Designing a Binder for an AraC-Type DNA-Binding Protein, Step by Step

The target is an AraC-type DNA-binding protein from Cytophagales, possibly one domain of it. Proteins of this family are typically transcription regulators that grip DNA through helix-turn-helix motifs.

Target sequence: MEEQKPYLQSDLSLSKLAGQLNTSPHHLSQLLNDRLDQSFFDMLATYRVREAQLLLNDPATAHLKIDEIAERVGYNSTSAFHTAFKRLTNQTPAQFRAKGLGQGA

The binder is a 78-residue minibinder.

Starting design: SSEELIEALIELAIEGKREIQSEYAEGGGGPRVDEEFLRRAARYYARKFHELAPSLDLEATAEVFFEIFLETLRRLRQ

Here is the predicted structure of the unmutated complex.
Amino acid sequence: MEEQKPYLQSDLSLSKLAGQLNTSPHHLSQLLNDRLDQSFFDMLATYRVREAQLLLNDPATAHLKIDEIAERVGYNSTSAFHTAFKRLTNQTPAQFRAKGLGQGA
Amino acid sequence: SSEELIEALIELAIEGKREIQSEYAEGGGGPRVDEEFLRRAARYYARKFHELAPSLDLEATAEVFFEIFLETLRRLRQ
Repeated sequence: MEEQKPYLQSDLSLSKLAGQLNTSPHHLSQLLNDRLDQSFFDMLATYRVREAQLLLNDPATAHLKIDEIAERVGYNSTSAFHTAFKRLTNQTPAQFRAKGLGQGA
Repeated sequence: SSEELIEALIELAIEGKREIQSEYAEGGGGPRVDEEFLRRAARYYARKFHELAPSLDLEATAEVFFEIFLETLRRLRQ
């Protein structure tokens, strides 16, 4: 079956639960990832990738190179950005931008 | 206390992960371990957690458990 899209919905539920437990989403995701030997709860990467998606599809910033978008959302390494982006969206940033122009339809 | 509830949440998640792994192994690759099974397991463990923390959002808890169990299944199928 297809994987859940996008990971952002699970992050909202995690954030709500973390707030109710009087902890931060970062702390709770870190504990879950460490104790379950899983790394799917990564709030920082999720926020950065979401910001990148907005920049990729915004006409005002659609001219920026992928390297420039990666830098703007906080990555020191374009390779790390591509890895996080693909893991969280199942597409490369370039694929997302190209489809966003047609996917908006 | 919050620390005790967080630890209970984690231990229930571990228990559920182990149940998924066991059911997958017994089913010869897991024909009975599908998305509906994971949803039922997530609700079961969320209800167990809710007994310890009745003020917490049951649905948010269930979604967190479901995501954990879904990732468990994805790893088993690789």

Helix 1, helix 3 and the loop just before helix 3 form the binder's modelled interface. On helix 1, Leu5, Ile6 and Leu9 pack on target Leu21, Thr23 and Leu17, while Glu7 forms a salt bridge with target Arg35. Helix 3 lays Val64 against target Ser13, Leu14 and Leu17. In the loop, Leu56 covers target Gln20 and Leu21, and Asp57 pairs with target Lys16. Everything here, structures and binding outcomes alike, is computed; nothing has been measured.

Each step mutates the best design so far. Try to answer each question before reading on.

1. Ile6, on helix 1, packs on target Leu21 and Thr23. The mutation is I6F, a larger, aromatic side chain. Does I6F weaken or strengthen predicted binding to the target? It weakens it, so the starting design stays the best so far. The variant has no reliable modelled pose, so there are no new contacts to inspect. Perhaps the bulkier ring is hard to fit where isoleucine sat.

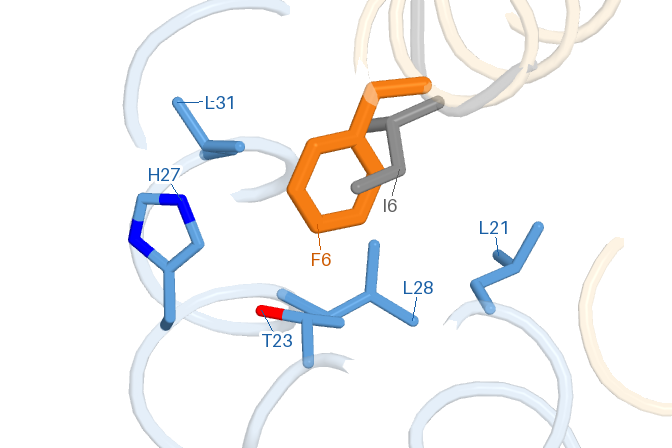
Close-up of I6F laid onto the earlier design's pose, with the old side chain in gray, the new one in orange and target Leu21, Thr23, His27, Leu28 and Leu31 in blue. The close-ups each come from a single predicted structure, whose polar contacts are dashed; a bond that most other predictions lack is treated as absent in the text.

2. Two mutations come together: I10E on helix 1, where Ile10 packs on target Arg35, and R74Y on helix 3, where Arg74 packs on target Glu3. Is the pair predicted to be harmful or helpful? Harmful, and by a large margin; neither mutation is kept. Again the model gives no trustworthy pose, so the contacts cannot explain the loss or divide it between the two. One plausible factor is the charge that replaces an oily side chain at position 10.

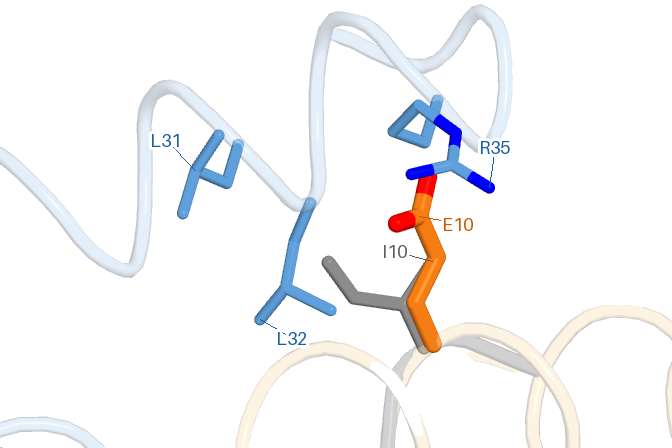
Close-up of I10E laid onto the earlier design's pose, with target Leu31, Leu32 and Arg35.

3. Gln21, further along helix 1, has no steady contact with the target. The mutation is Q21M. How should the variant be ranked against the best design so far in predicted binding? Above it, and Q21M is carried forward. Met21 now packs on target Phe40, Met43 and Leu44, and its neighbors Lys17 and Arg18 pick up contacts with Phe40 and Met43. The likely reason is that a nonpolar side chain suits this oily patch better than a polar one.

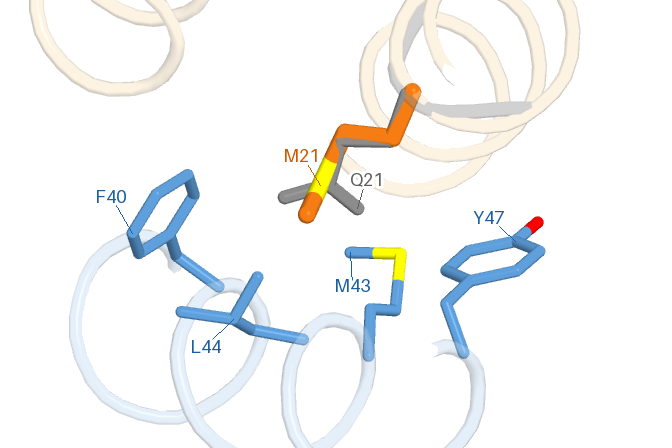
Close-up of Q21M, with the old binder laid onto the new pose, and target Phe40, Met43, Leu44 and Tyr47.

4. Ile10 still packs on target Arg35, and Glu67, on helix 3, packs on target Ser10. The mutations are I10R and E67D. Would you expect them to help this binder engage the target? No, they should hinder it badly, and the best design so far is unchanged. Asp67 does gain a hydrogen bond to Ser10. Arg10, however, packs on target Leu31 and Arg35, and the salt bridge between binder Glu7 and Arg35 disappears. Placing a positive charge beside Arg35 probably contributes, though the pair is not separated.

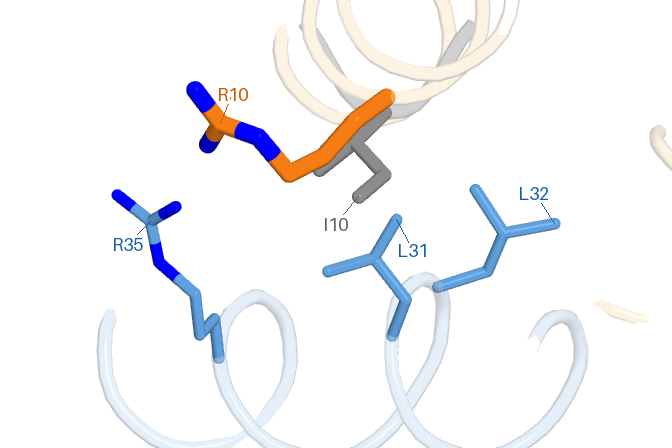
Close-up of I10R, with target Leu31, Leu32 and Arg35.

5. Lys17, on helix 1, packs on target Leu36 and Phe40 and hydrogen-bonds to the backbone of Leu36. Arg75, on helix 3, forms a salt bridge with target Asp37 and packs on Phe40 and Phe41. The mutations are K17Q and R75L. Which direction does predicted binding move? Upward, and both are carried forward. Gln17 hydrogen-bonds to Ser39 and to the backbone of Leu36 and Phe40, while Leu75 keeps only its packing on Phe40. Better polar matching at 17 and an oilier side chain at 75 may each help, but this step cannot say which matters.

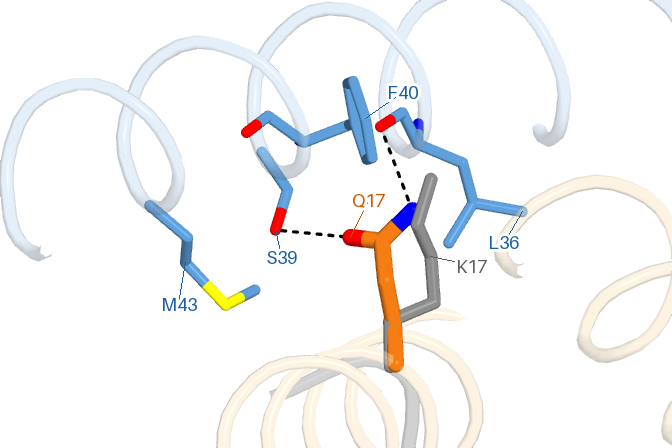
Close-up of K17Q, with target Leu36, Ser39, Phe40 and Met43.

6. Gln17 now has those hydrogen bonds to Ser39 and the backbone of Leu36 and Phe40, and it packs on Phe40. The mutation is Q17E. Does it weaken or strengthen predicted binding? Neither; it holds steady, and Gln17 stays. Glu17 keeps the bonds to Ser39 and the Phe40 backbone, loses the one to Leu36 and adds packing on target Met43. The similar size of the two side chains may explain why so much survives.

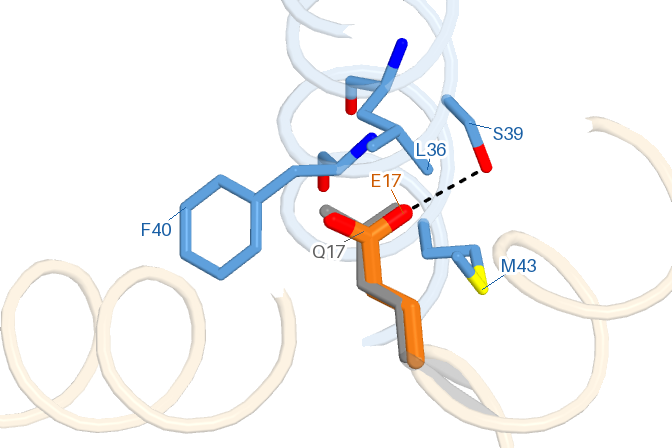
Close-up of Q17E, with target Leu36, Ser39, Phe40 and Met43.

7. Ala13, on helix 1, packs on target Leu36, and Ala60, on helix 3, packs on target Ser13. The mutations are A13V and A60S. Are they predicted to be harmful or helpful? Harmful, so both alanines remain. Locally little is lost: Val13 still meets Leu36, and Ser60 touches Ser13 and Lys16. Elsewhere, Leu9 comes off target Leu17 and Glu11 loses a salt bridge with Arg35. Extra bulk at a close-packed position might cause such a shift, but the contacts do not settle which mutation is responsible.

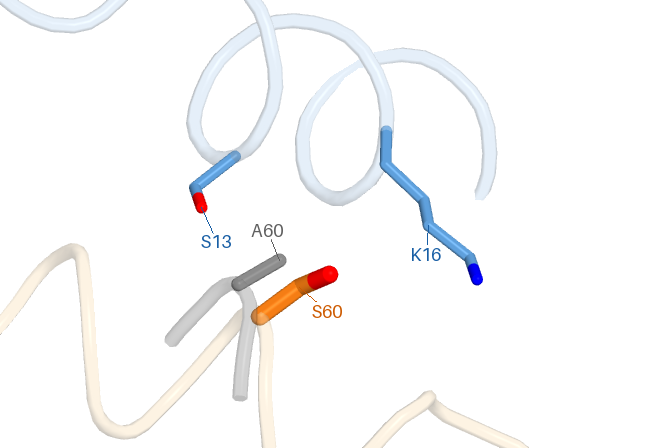
Close-up of A60S, with target Ser13 and Lys16.

8. Both mutations are on helix 3: V64F, where Val64 packs on target Ser13, Leu14 and Leu17, and L76K, where Leu76 packs on target Phe40. How should this variant be ranked against the best design so far in predicted binding? Far below it, and neither mutation is kept. Phe64 packs on Leu14, Leu17 and Leu32, while Lys76 makes only marginal contact with Phe40 and Leu44. Leu9 also loses Leu17. A larger ring at 64 and a charge among oily residues at 76 are both plausible causes, not told apart here.

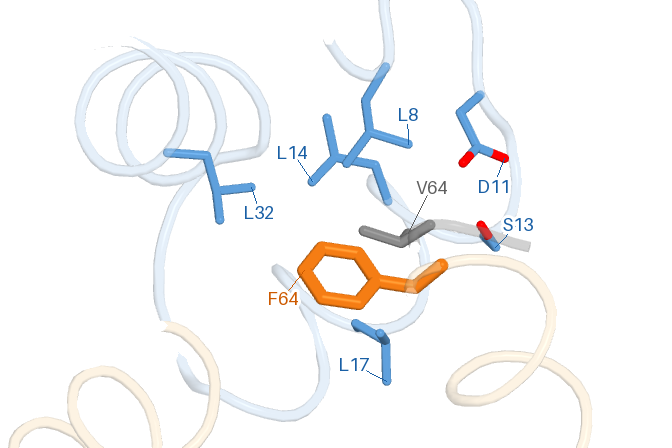
Close-up of V64F, with target Leu8, Asp11, Ser13, Leu14, Leu17 and Leu32.

9. Arg18, on helix 1, packs on target Met43. The mutation is R18F. Would you expect it to help this binder engage the target? No, predicted engagement seems unaffected, and Arg18 stays. Phe18 packs on the same Met43, so one contact simply replaces another.

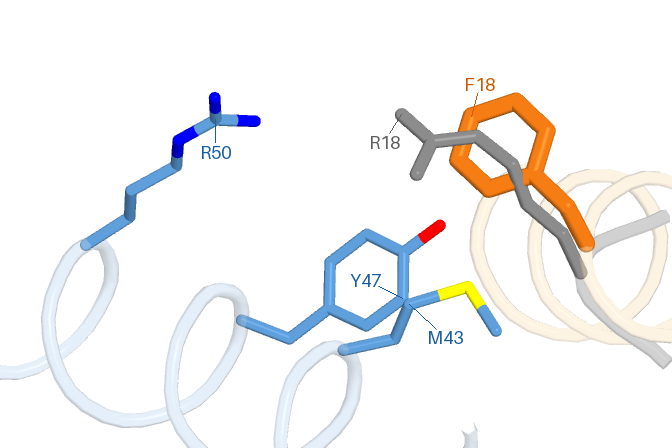
Close-up of R18F, with target Met43, Tyr47 and Arg50.

10. Leu9, on helix 1, packs on target Leu17, and Leu75, on helix 3, packs on target Phe40. The mutations are L9R and L75R, the second restoring the starting residue. Which direction does predicted binding move? Downward, so both leucines are retained. Arg75 regains its salt bridge with Asp37 and still packs on Phe40, yet this does not make up the deficit. Arg9 hardly meets Leu17, perhaps because a charged side chain is a poor partner for leucine, though the two mutations are not separated.

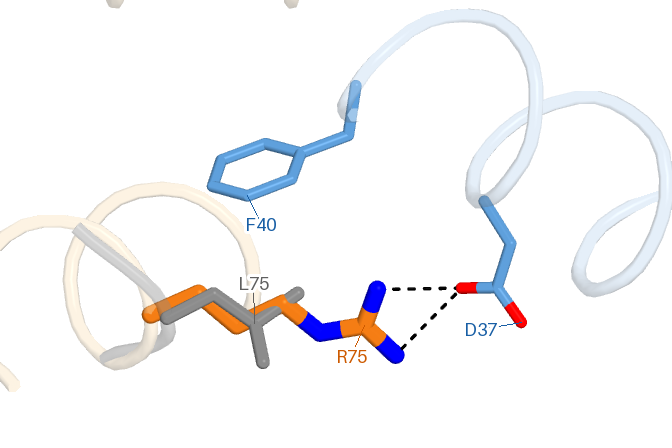
Close-up of L75R, with target Asp37 and Phe40.

11. Gln17 makes its hydrogen bonds to target Ser39 and the backbone of Leu36 and Phe40, and Leu56, in the loop, packs on target Gln20 and Leu21. The mutations are Q17M and L56I. Do they weaken or strengthen predicted binding? Neither; the pair is level with the best design so far, which stands. Met17 gives up the hydrogen bonds but packs on Leu36, Phe40 and Met43, and Ile56 keeps both of leucine's contacts. Oily packing may be offsetting the lost polar contacts.

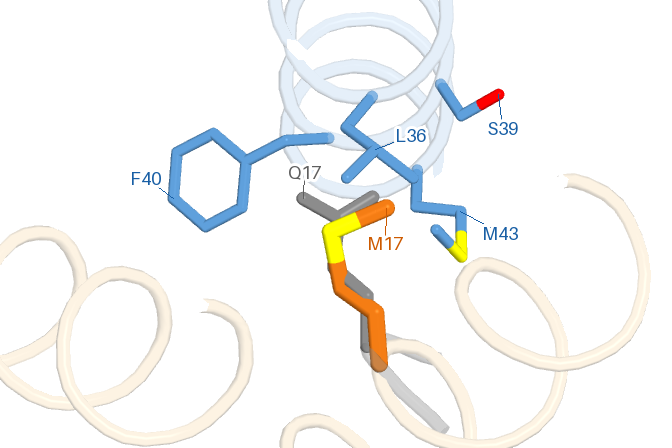
Close-up of Q17M, made together with L56I, with target Leu36, Ser39, Phe40 and Met43.

12. Leu76, near the end of helix 3, packs on target Phe40. The mutation is L76I. Is it predicted to be harmful or helpful? Neither, apparently, and Leu76 is kept. Ile76 packs on Phe40 too, as might be expected of a side chain equally oily and equal in size.

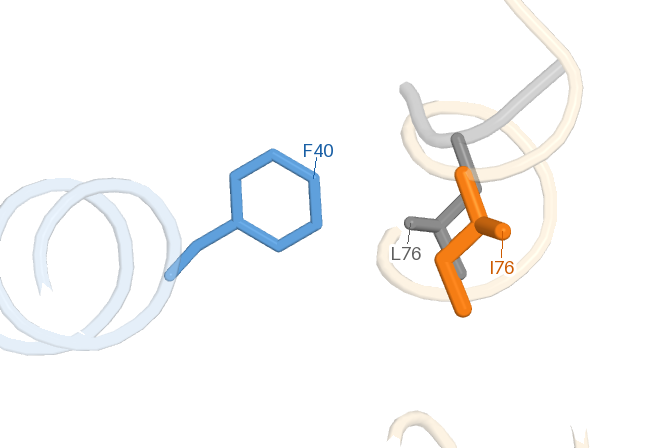
Close-up of L76I, with target Phe40.

13. Q17M returns, this time alone, again exchanging Gln17's hydrogen bonds to Ser39 and the backbone of Leu36 and Phe40. How should it be ranked against the best design so far in predicted binding? Level with it, so Gln17 stays. Met17 packs on Leu36, Phe40 and Met43 as before. This isolates the mutation: position 17 seems to accept either polar bonding or oily packing.

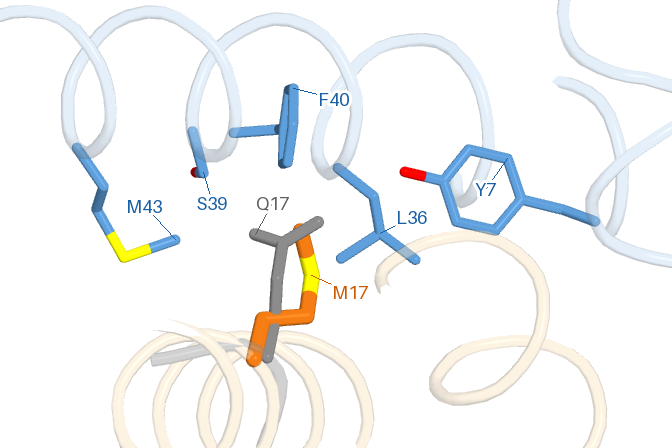
Close-up of Q17M on its own, with target Tyr7, Leu36, Ser39, Phe40 and Met43.

14. Asp57, in the loop, forms a salt bridge with target Lys16, and its backbone hydrogen-bonds to target Gln20. The mutation is D57Q. Would you expect it to help this binder engage the target? No, predicted engagement is essentially unchanged, and Asp57 remains. Gln57 loses Lys16 but keeps the backbone bond to Gln20. The salt bridge may therefore add little on balance.

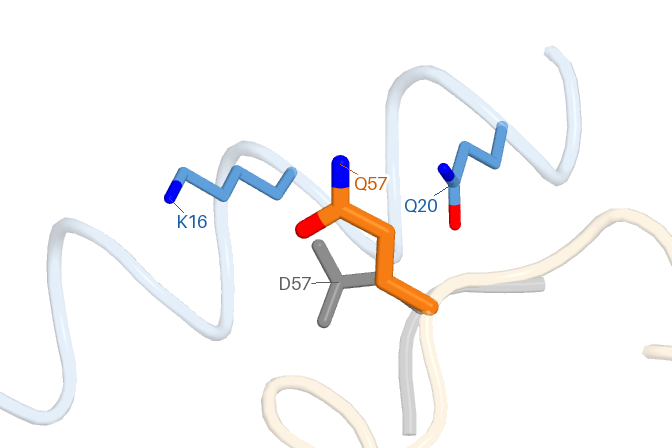
Close-up of D57Q, with target Lys16 and Gln20.

15. Met21 packs on target Phe40, Met43 and Leu44. The mutation is M21E. Which direction does predicted binding move? Downward, so Met21 is kept. Glu21 touches only Met43, Arg18 loses that same residue, and Glu11's salt bridge with Arg35 goes. A charged side chain is probably ill suited to this oily patch.

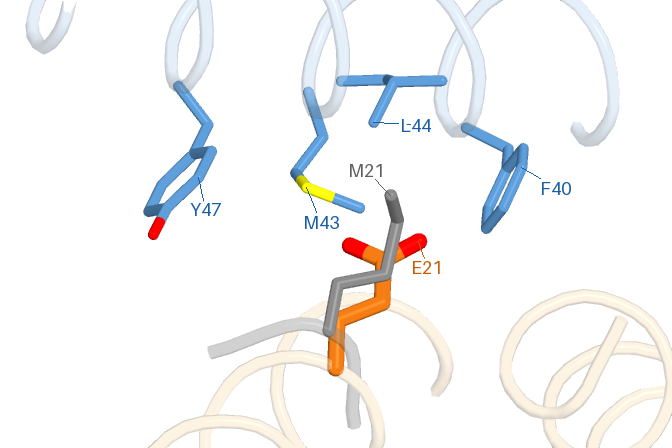
Close-up of M21E, with target Phe40, Met43, Leu44 and Tyr47.

16. Arg18 packs on target Met43, and Leu56 packs on target Gln20 and Leu21. The mutations are R18Y and L56H. Do they weaken or strengthen predicted binding? Neither; it is steady, and the best design so far carries on unchanged. Tyr18 still packs on Met43, and His56 keeps both contacts while adding a hydrogen bond to the Gln20 backbone. Preserved packing at both positions probably accounts for the result.

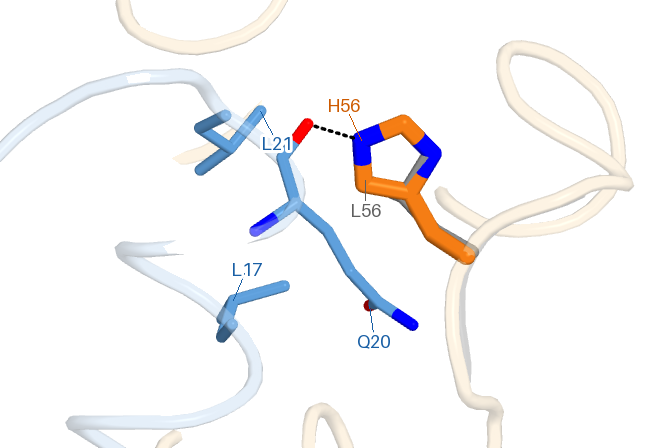
Close-up of L56H, with target Leu17, Gln20 and Leu21.

17. Ala25, at the far end of helix 1, packs on target Tyr47, while Glu71, on helix 3, has no steady contact with the target. The mutations are A25L and E71R. Are they predicted to be harmful or helpful? Helpful, and both are carried forward. Leu25 packs on Tyr47, with a hydrogen bond from its own backbone to that residue, and Arg71 forms a salt bridge with target Asp37. More oily surface and a matched charge are likely reasons, but their shares are unknown.

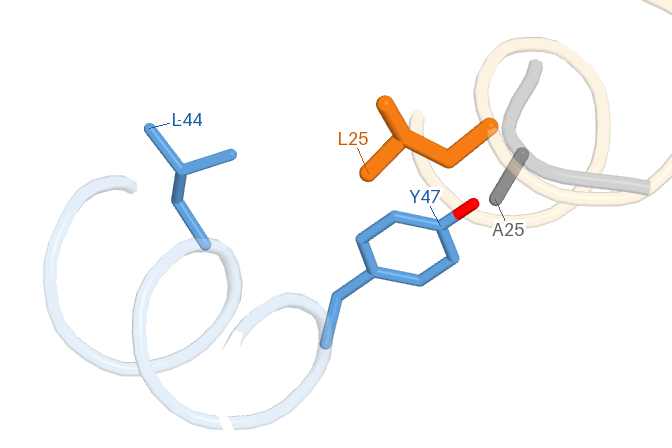
Close-up of A25L, with target Leu44 and Tyr47.

The last variant is the overall best. It carries Q21M, K17Q, R75L, A25L and E71R, and is predicted to bind far better than the starting design.

Final design: SSEELIEALIELAIEGQREIMSEYLEGGGGPRVDEEFLRRAARYYARKFHELAPSLDLEATAEVFFEIFLRTLRLLRQ

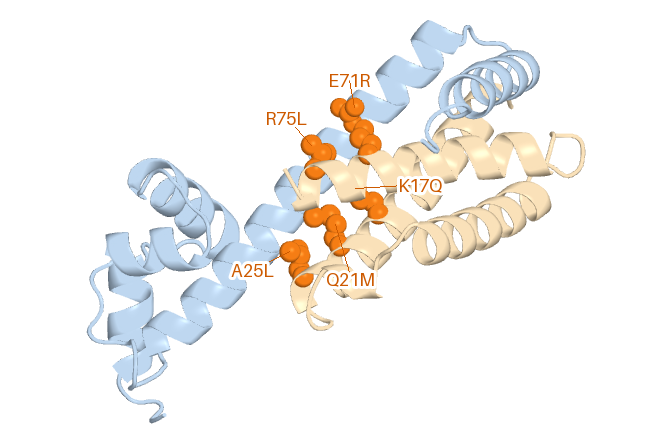
The whole final complex, with the target in pale blue, the binder in pale orange and the side chains that differ from the start as orange spheres.

What does this target want from a binder? The predictions favor an oily face on helix 1. Position 21 gives the clearest lesson: methionine beats glutamine and glutamate against Phe40, Met43 and Leu44. At position 6, isoleucine is preferred to phenylalanine. Isoleucine at 10 and leucine at 9 also look worth keeping, since variants with charges there do worse, although always alongside another mutation. Leucine at 25, facing Tyr47, arrives in a successful pair.

On helix 3, Val64 and Leu76 belong to the oily contact. Isoleucine serves equally well at 76, while the variant combining V64F with L76K falls far behind. Leucine at 75 is favored only through paired mutations. Arginine at 71 can meet Asp37, but its separate value is untested.

Other positions are forgiving. Glutamine, glutamate and methionine are level at 17; arginine, phenylalanine and tyrosine appear interchangeable at 18, as do leucine, isoleucine and histidine at 56, with some of these seen only in pairs. Asp57 can lose its salt bridge without a predicted cost. The main things to avoid are charges placed against the oily patches, a positive charge beside Arg35, and the assumption that a new salt bridge or hydrogen bond will repay lost packing.